A nanobody against tobacco polcalcin Nic t 2

The target is Nic t 2 from Nicotiana tabacum, a member of the polcalcin family of small calcium-binding pollen proteins. Its site is built mainly from helices and combines nonpolar side chains with several acidic ones. The binder is a nanobody (VHH) of 124 residues.

Target sequence: MAEADDPQDIADRERIFKRFDANGDGQISATELGETLQTLGSVTPEEVKYMMDEIDTNKDGFISFQEFIEFARANRGLIRDVAKIF

Starting nanobody sequence: EVQLVESGGGLVQPGGSLTLSCAASGFDFSRSGMAWYRQAPGKKRELVAGIILSVLPTYMDSVKGRFTISRDNAKNSVYLQMNSLRAEDTAVYYCATNERGLFKPFQEEGVDLWGQGTLVTVSS

A model of the two together, with the target as the first chain:
Amino acid sequence: MAEADDPQDIADRERIFKRFDANGDGQISATELGETLQTLGSVTPEEVKYMMDEIDTNKDGFISFQEFIEFARANRGLIRDVAKIF
Amino acid sequence: EVQLVESGGGLVQPGGSLTLSCAASGFDFSRSGMAWYRQAPGKKRELVAGIILSVLPTYMDSVKGRFTISRDNAKNSVYLQMNSLRAEDTAVYYCATNERGLFKPFQEEGVDLWGQGTLVTVSS
């Protein structure tokens, strides 16, 4: 049960991804990540880079939906809390 | 050299407030996720709150609205403001991180560095 995806978690992950993917191209750029995080508070470019580096596992400069899903599964509680913001 | 040092624990009555502090040294604090865990007698250690960057906090359900985690990268410190304390909040509170991972410390298995703990007792 702990490893199974809850339908609400799946829906929340899709909603969050779409919020960050402002241009709708199916990927999240560092610019999109930074702009969205800035709506939550002060975030430096260095902090944005650290987050990109951790999630962008293939290092192409974008967060794919698959990379985001892998991150979300490893961080279920964080993503549930982020979902309440968006 | 690499260490986390908690402070701010103590005895407080129900409904009271405490601020816990954790000072970090010996690693690149701004690249690490920071977490507070707690362990009550006879219970497993559990994640209380975590924070990535200055803006992405997470909390266990029973503390939401009462506890606030924050961090100050310039001071290499993370804080836990605890309000409206209840007897069930009594525990040893631990600061936790993973030196090589931003998100790893939000699961106990991913923590590679623990503080010594600070005792919070909520009692009449």

Residues are numbered sequentially along each chain, without an antibody numbering scheme. On the target, L37, L40, V43, M51, I55, F71, L78 and V82 supply nonpolar surface, Y50 offers an aromatic ring, and E47, E54 and D81 carry negative charge. The nanobody meets this site with its three binding loops, CDR1, CDR2 and CDR3, and a little of its framework.

Each variant is made from, and compared with, the best design so far, called the parent sequence. All structures and outcomes are computational predictions for the interface, and none is measured.

Variant 1. Two mutations, S to Y at position 54 in CDR2 and F to Q at position 103 in CDR3, are together predicted to impair binding. In the parent sequence, S54 only grazes target S42 and E47, whereas F103 lies against target E54, F71, N75 and L78. The variant cannot be placed reliably on the target. Trading a phenyl ring for a polar amide may cost nonpolar contact, but the bulkier residue at position 54 could also be responsible.

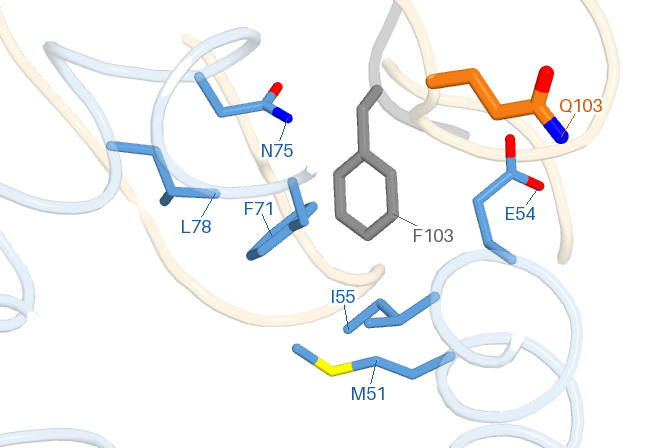
F to Q at position 103, overlaid on the parent pose, with the old side chain gray, the new one orange, and target M51, E54, F71 and L78 among the residues in blue. Dashes in these pictures mark polar contacts in a single prediction; the text counts only contacts that most of the models share.

Variant 2. With L to N at position 53 in CDR2, predicted affinity decreases. The leucine rests against target E47 and M51, and no dependable pose emerges with asparagine. The two side chains are of broadly similar size, so the likely difficulty is placing an amide, which prefers water or hydrogen-bonding partners, against methionine.

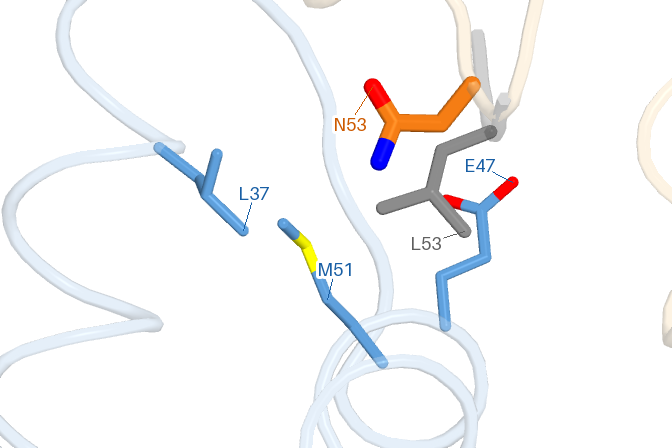
L to N at position 53, overlaid on the parent pose beside target L37, E47 and M51.

Variant 3. Changing S to A at position 30 in CDR1 leaves predicted affinity about the same. Both residues merely brush target Y50, which suggests that the serine hydroxyl contributes little. A hydrogen bond from binder T58 to the backbone of target G77 disappears without evident cost. The parent sequence is retained.

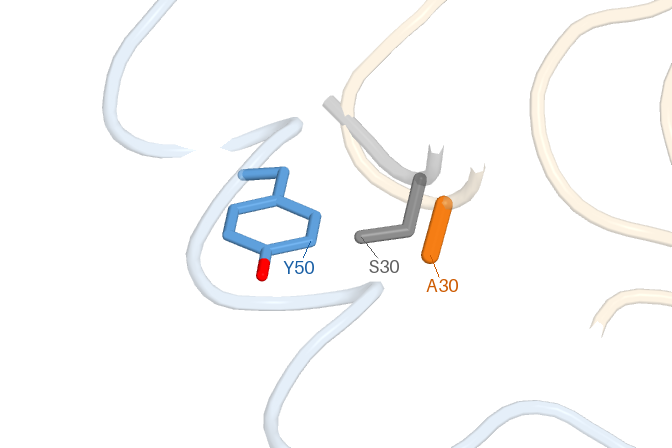
S to A at position 30, with target Y50.

Variant 4. The mutation S to R at position 30 is predicted to improve binding. Where serine makes only marginal contact with target Y50, the long, positively charged arginine forms a salt bridge with target E47. Elsewhere, binder I52 settles against target L78, and the backbone of binder L102 gains a hydrogen bond to target E54. The charge pair plausibly accounts for the gain, perhaps helped by these adjustments. R30 joins the parent sequence.

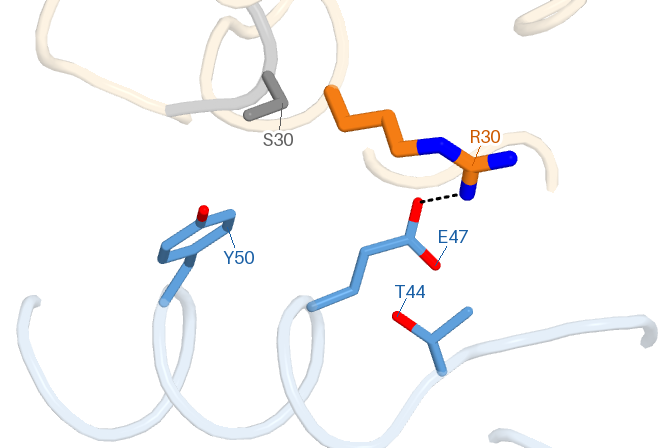
S to R at position 30, with target T44, E47 and Y50.

Variant 5. When L to P at position 53 is combined with F to L at position 106 in CDR3, the modelled interface deteriorates sharply. In the parent sequence, L53 contacts target E47 and M51, while F106 scarcely reaches target L78. The variant has no trustworthy pose. Proline could distort CDR2, although this pair alone cannot apportion the loss.

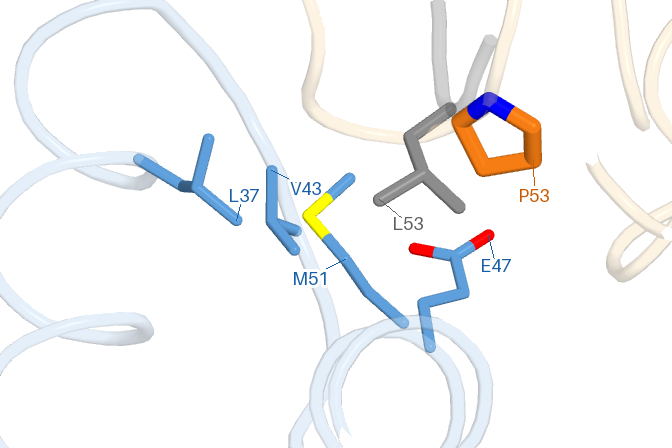
L to P at position 53, overlaid on the parent pose near target L37, V43, E47 and M51.

Variant 6. Replacing F with L at position 103 decreases predicted affinity. The phenylalanine now nestles among target M51, E54, I55, F71 and L78, and the arrangement with leucine is uncertain. Since leucine is also hydrophobic, the result suggests that this patch needs the breadth or flat shape of an aromatic ring.

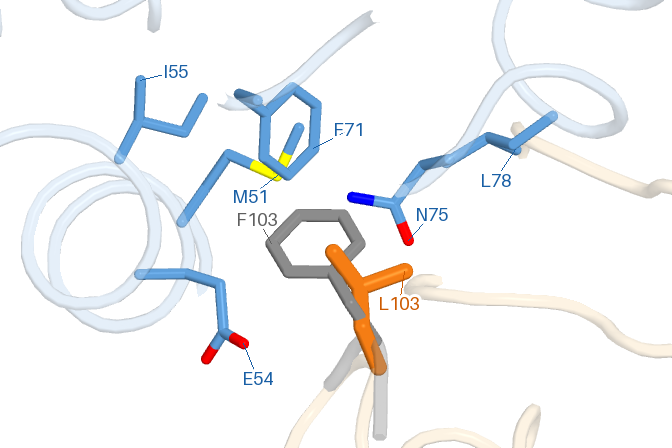
F to L at position 103, among target M51, E54, I55, F71 and L78.

Variant 7. R to K at position 31 in CDR1 is predicted to impair binding. Arginine lies against target Y50, whereas the lysine variant yields no reliable geometry. Both residues are positive, so charge alone seems insufficient. The flat guanidinium group of arginine may cover a tyrosine ring better than the small amine of lysine does.

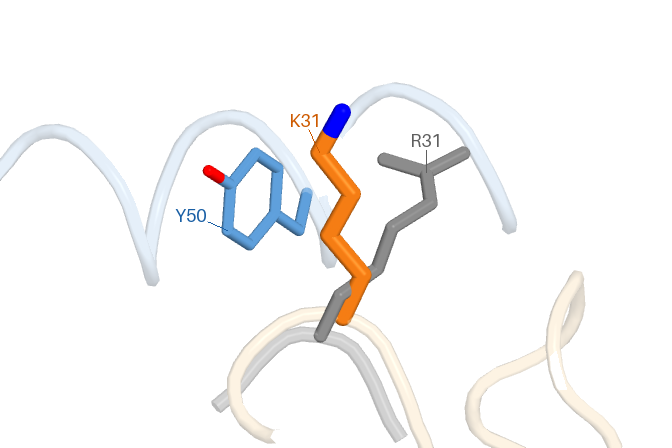
R to K at position 31, beside target Y50.

Variant 8. With F to V at position 103, predicted affinity decreases greatly. No convincing pose replaces the one in which the ring meets target M51, E54, I55, F71 and L78. Valine is shorter than leucine and branches close to the backbone, so its larger penalty fits a need to reach into this nonpolar patch and fill it.

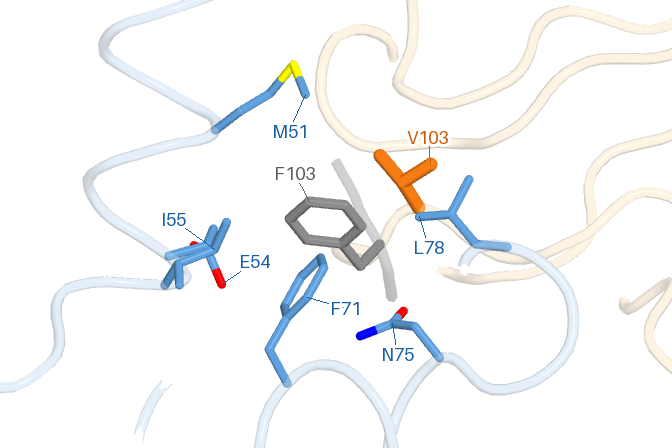
F to V at position 103, with target M51, E54, I55, F71 and L78.

Variant 9. The modelled interface deteriorates on changing I to L at position 52 in CDR2. Isoleucine leans on target L78, and the contacts of leucine cannot be assigned with confidence. These isomers differ only in where they branch, which points to a requirement for shape, either against the target or within the nanobody.

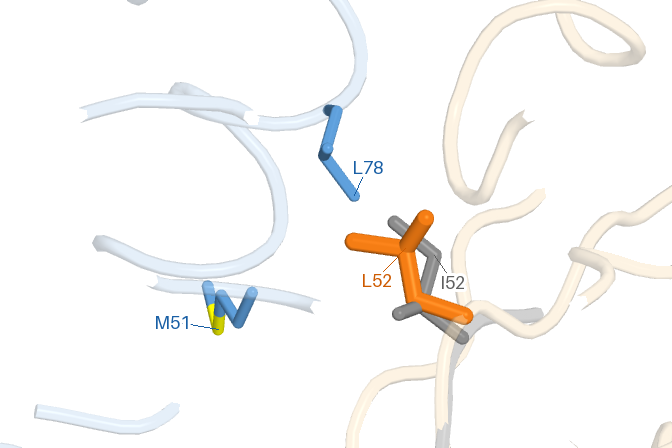
I to L at position 52, near target M51 and L78.

Variant 10. On its own, L to P at position 53 is predicted to impair binding severely. The leucine's contacts with target E47 and M51 give way to an unresolved pose. Proline lacks both the reach of leucine and a backbone amide hydrogen, and may bend the loop unfavorably. This mutation could by itself account for the loss in variant 5.

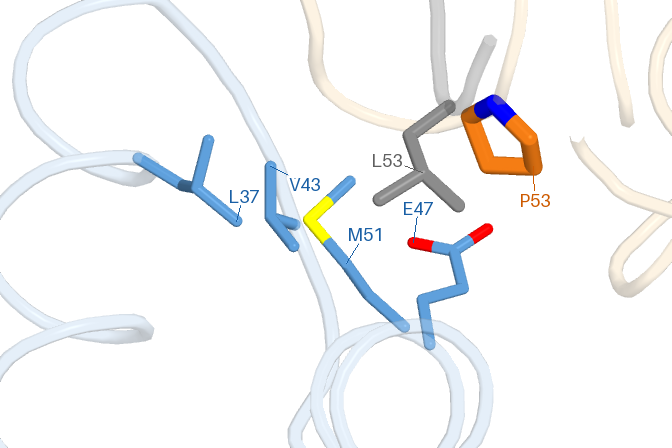
L to P at position 53, superposed on the parent pose with target L37, V43, E47 and M51.

Variant 11. Two CDR2 mutations, P to Q at position 57 and Y to F at position 59, together increase predicted affinity. Position 57 stays at the fringe of target L78 and D81, and position 59 keeps its backbone hydrogen bond to D81, which needs no side-chain hydroxyl. Binder I52 and L56 lose their packing against target L78 and L37, respectively. These contacts do not explain the gain, and neither mutation can be credited separately. Both are carried forward.

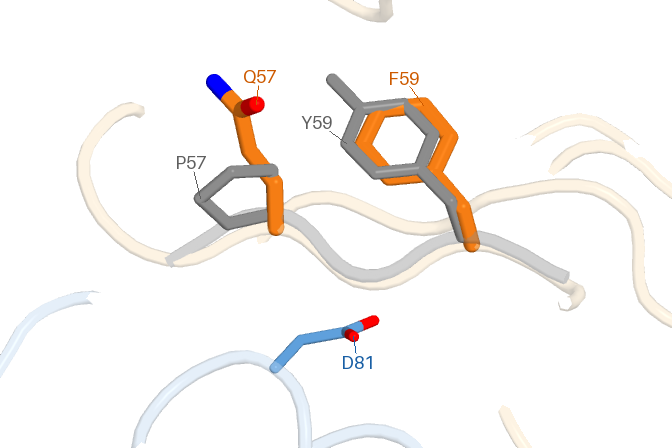
P to Q at position 57 and Y to F at position 59, with target D81.

Variant 12. After T to K at position 58 in CDR2, the modelled interface deteriorates markedly. Threonine fits against target L78 and D81, and forms hydrogen bonds with D81 and the backbone of target G77. The lysine variant has no well-defined placement. Although its charge complements aspartate, lysine is probably too long to reproduce the close polar contacts of a small hydroxyl-bearing residue.

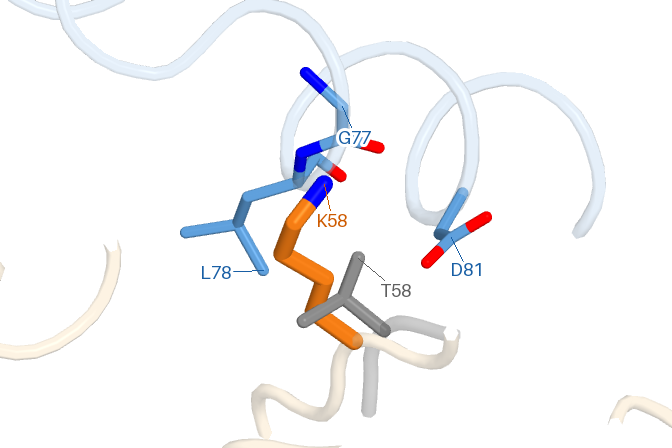
T to K at position 58, beside target G77, L78 and D81.

Variant 13. R to K at position 100 in CDR3 makes essentially no difference to predicted affinity. Arginine only skims target E54, and lysine has no persistent contact with the target. The exchange that is costly at position 31 is tolerated here, presumably because there is little interaction to lose. The parent sequence keeps R100.

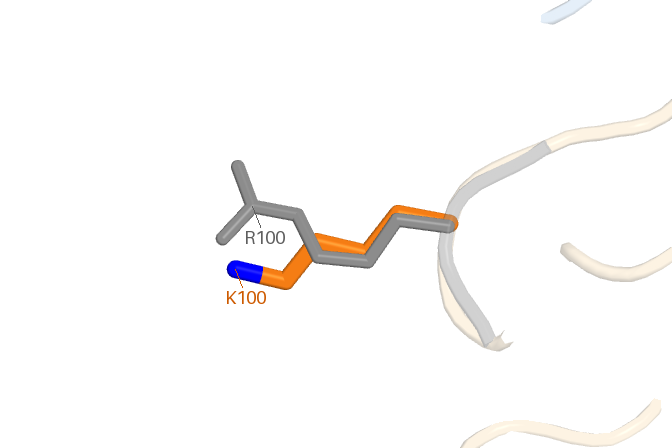
R to K at position 100, with no target residue near enough to be drawn.

Variant 14. Predicted affinity decreases with F to Y at position 103. Tyrosine still meets target E54 and F71 and adds N75, but it loses the packing against target M51, I55 and L78 and the backbone hydrogen bond to E54. New contacts from binder L56 to target M51 and from binder L102 to target E54 do not compensate. The added hydroxyl may displace the ring from the most nonpolar part of the site.

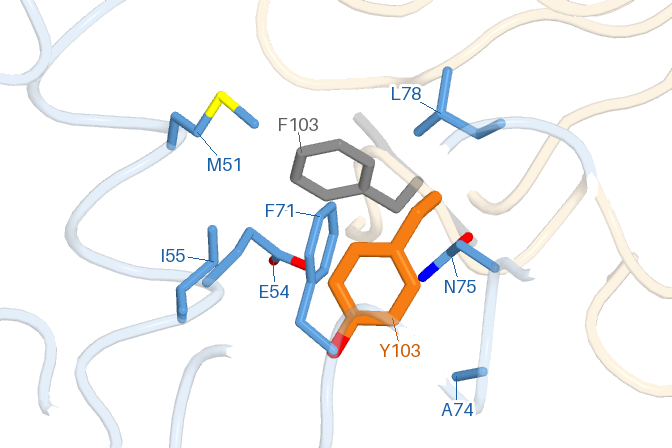
F to Y at position 103, among target M51, E54, I55, F71, N75 and L78.

Variant 15. Taken alone, F to L at position 106 is predicted to improve binding. Phenylalanine has no lasting target contact in the current parent sequence, whereas leucine sits against target L78. Binder L102 also gains packing against target E54. The smaller, more adaptable side chain may fit better beside the helix, a benefit probably masked by the proline in variant 5. L106 enters the parent sequence.

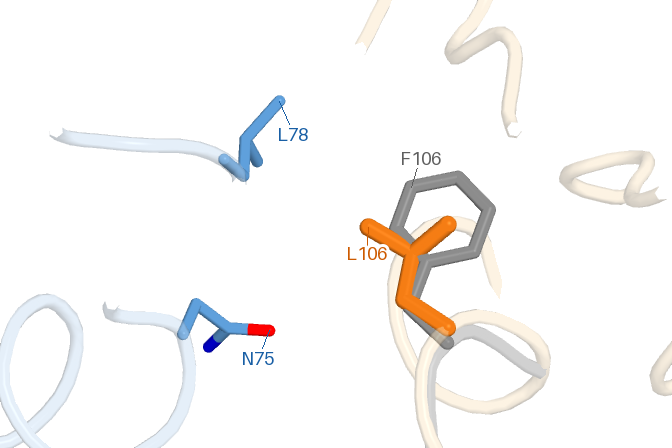
F to L at position 106, near target N75 and L78.

Variant 16. Changing I to Y at position 52 causes a large decrease in predicted affinity. The isoleucine by now makes only glancing contact with target M51 and L78, and the tyrosine variant cannot be positioned with any certainty. Losing such light contacts hardly explains the result. More plausibly, the ring crowds its neighbors, consistent with the sensitivity to shape suggested by variant 9.

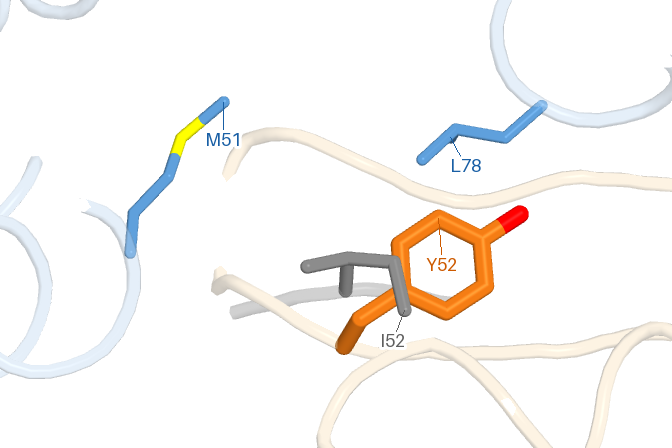
I to Y at position 52, with target M51 and L78.

Variant 17. Combining Q to Y at position 57 with L to Y at position 102 in CDR3 is predicted to impair binding. Position 57 remains peripheral to target L78 and D81. At position 102, tyrosine preserves the contacts with target Y50 and M51 and the backbone hydrogen bond to target E54, but no longer packs against E54. Binder L53 gains contact with target V43. A poorer fit at position 102 is possible, though the two mutations are not separated.

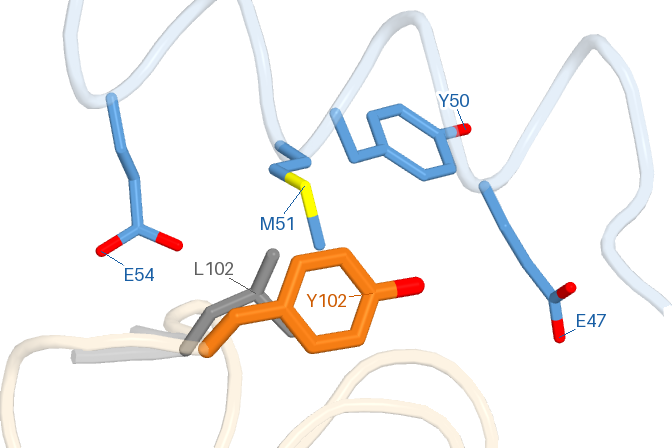
L to Y at position 102, beside target E47, Y50, M51 and E54.

Variant 18. With R to H at position 30, the modelled interface deteriorates. The salt bridge to target E47 is lost, leaving histidine in faint contact with target E47 and Y50. Binder T58 gains a hydrogen bond to the backbone of target L78, while binder L102 loses its packing against target E54. Histidine is shorter than arginine and mostly uncharged at neutral pH, so, like serine and alanine, it seems a poor partner for the glutamate.

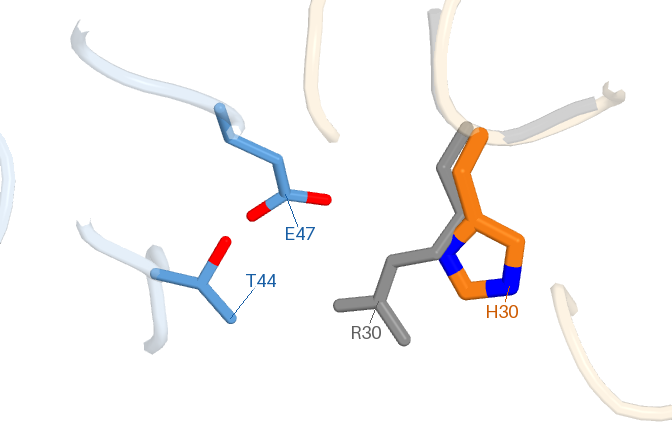
R to H at position 30, with target T44 and E47.

The best design overall is variant 15, whose predicted binding is far better than that of the starting nanobody. It carries S to R at position 30, P to Q at position 57, Y to F at position 59 and F to L at position 106. Its interface is modelled with moderate confidence.

Final nanobody sequence: EVQLVESGGGLVQPGGSLTLSCAASGFDFRRSGMAWYRQAPGKKRELVAGIILSVLQTFMDSVKGRFTISRDNAKNSVYLQMNSLRAEDTAVYYCATNERGLFKPLQEEGVDLWGQGTLVTVSS

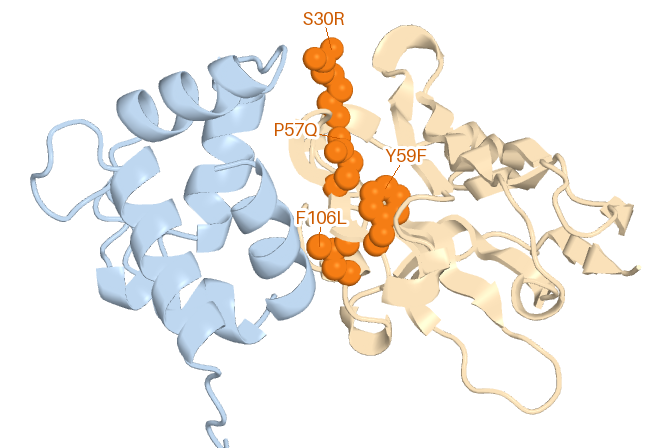
The whole final complex, with the target pale blue, the binder pale orange and the side chains that differ from the start shown as orange spheres.

The predictions favor a binder that covers the nonpolar surface around target M51 and L78 with closely fitted hydrophobic side chains. Binder position 103 prefers phenylalanine to smaller aliphatic residues and to tyrosine. Leucine suits positions 53 and 106, and isoleucine suits position 52. Binder V55, L56 and L102 extend the packing in the model, although no variant tests any of them individually.

Around this core, the predictions favor polar partners of suitable length and shape: arginine at position 30 to reach target E47, arginine at position 31 to lie on target Y50, and threonine at position 58 to hydrogen-bond with target G77 and D81. The model also pairs target D81 with the framework residue K64 and the backbone of binder F59, and target E54 with the backbone of binder L102 and F103. Binder Q57 and F59 are supported only as a pair, while position 100 accepts either arginine or lysine.

The changes most strongly disfavored by the predictions are proline at position 53, tyrosine at position 52, lysine at position 58 and valine at position 103. Even conservative exchanges at positions 31, 52 and 103 are expected to weaken binding, so at those positions side-chain shape needs preserving along with charge or hydrophobicity.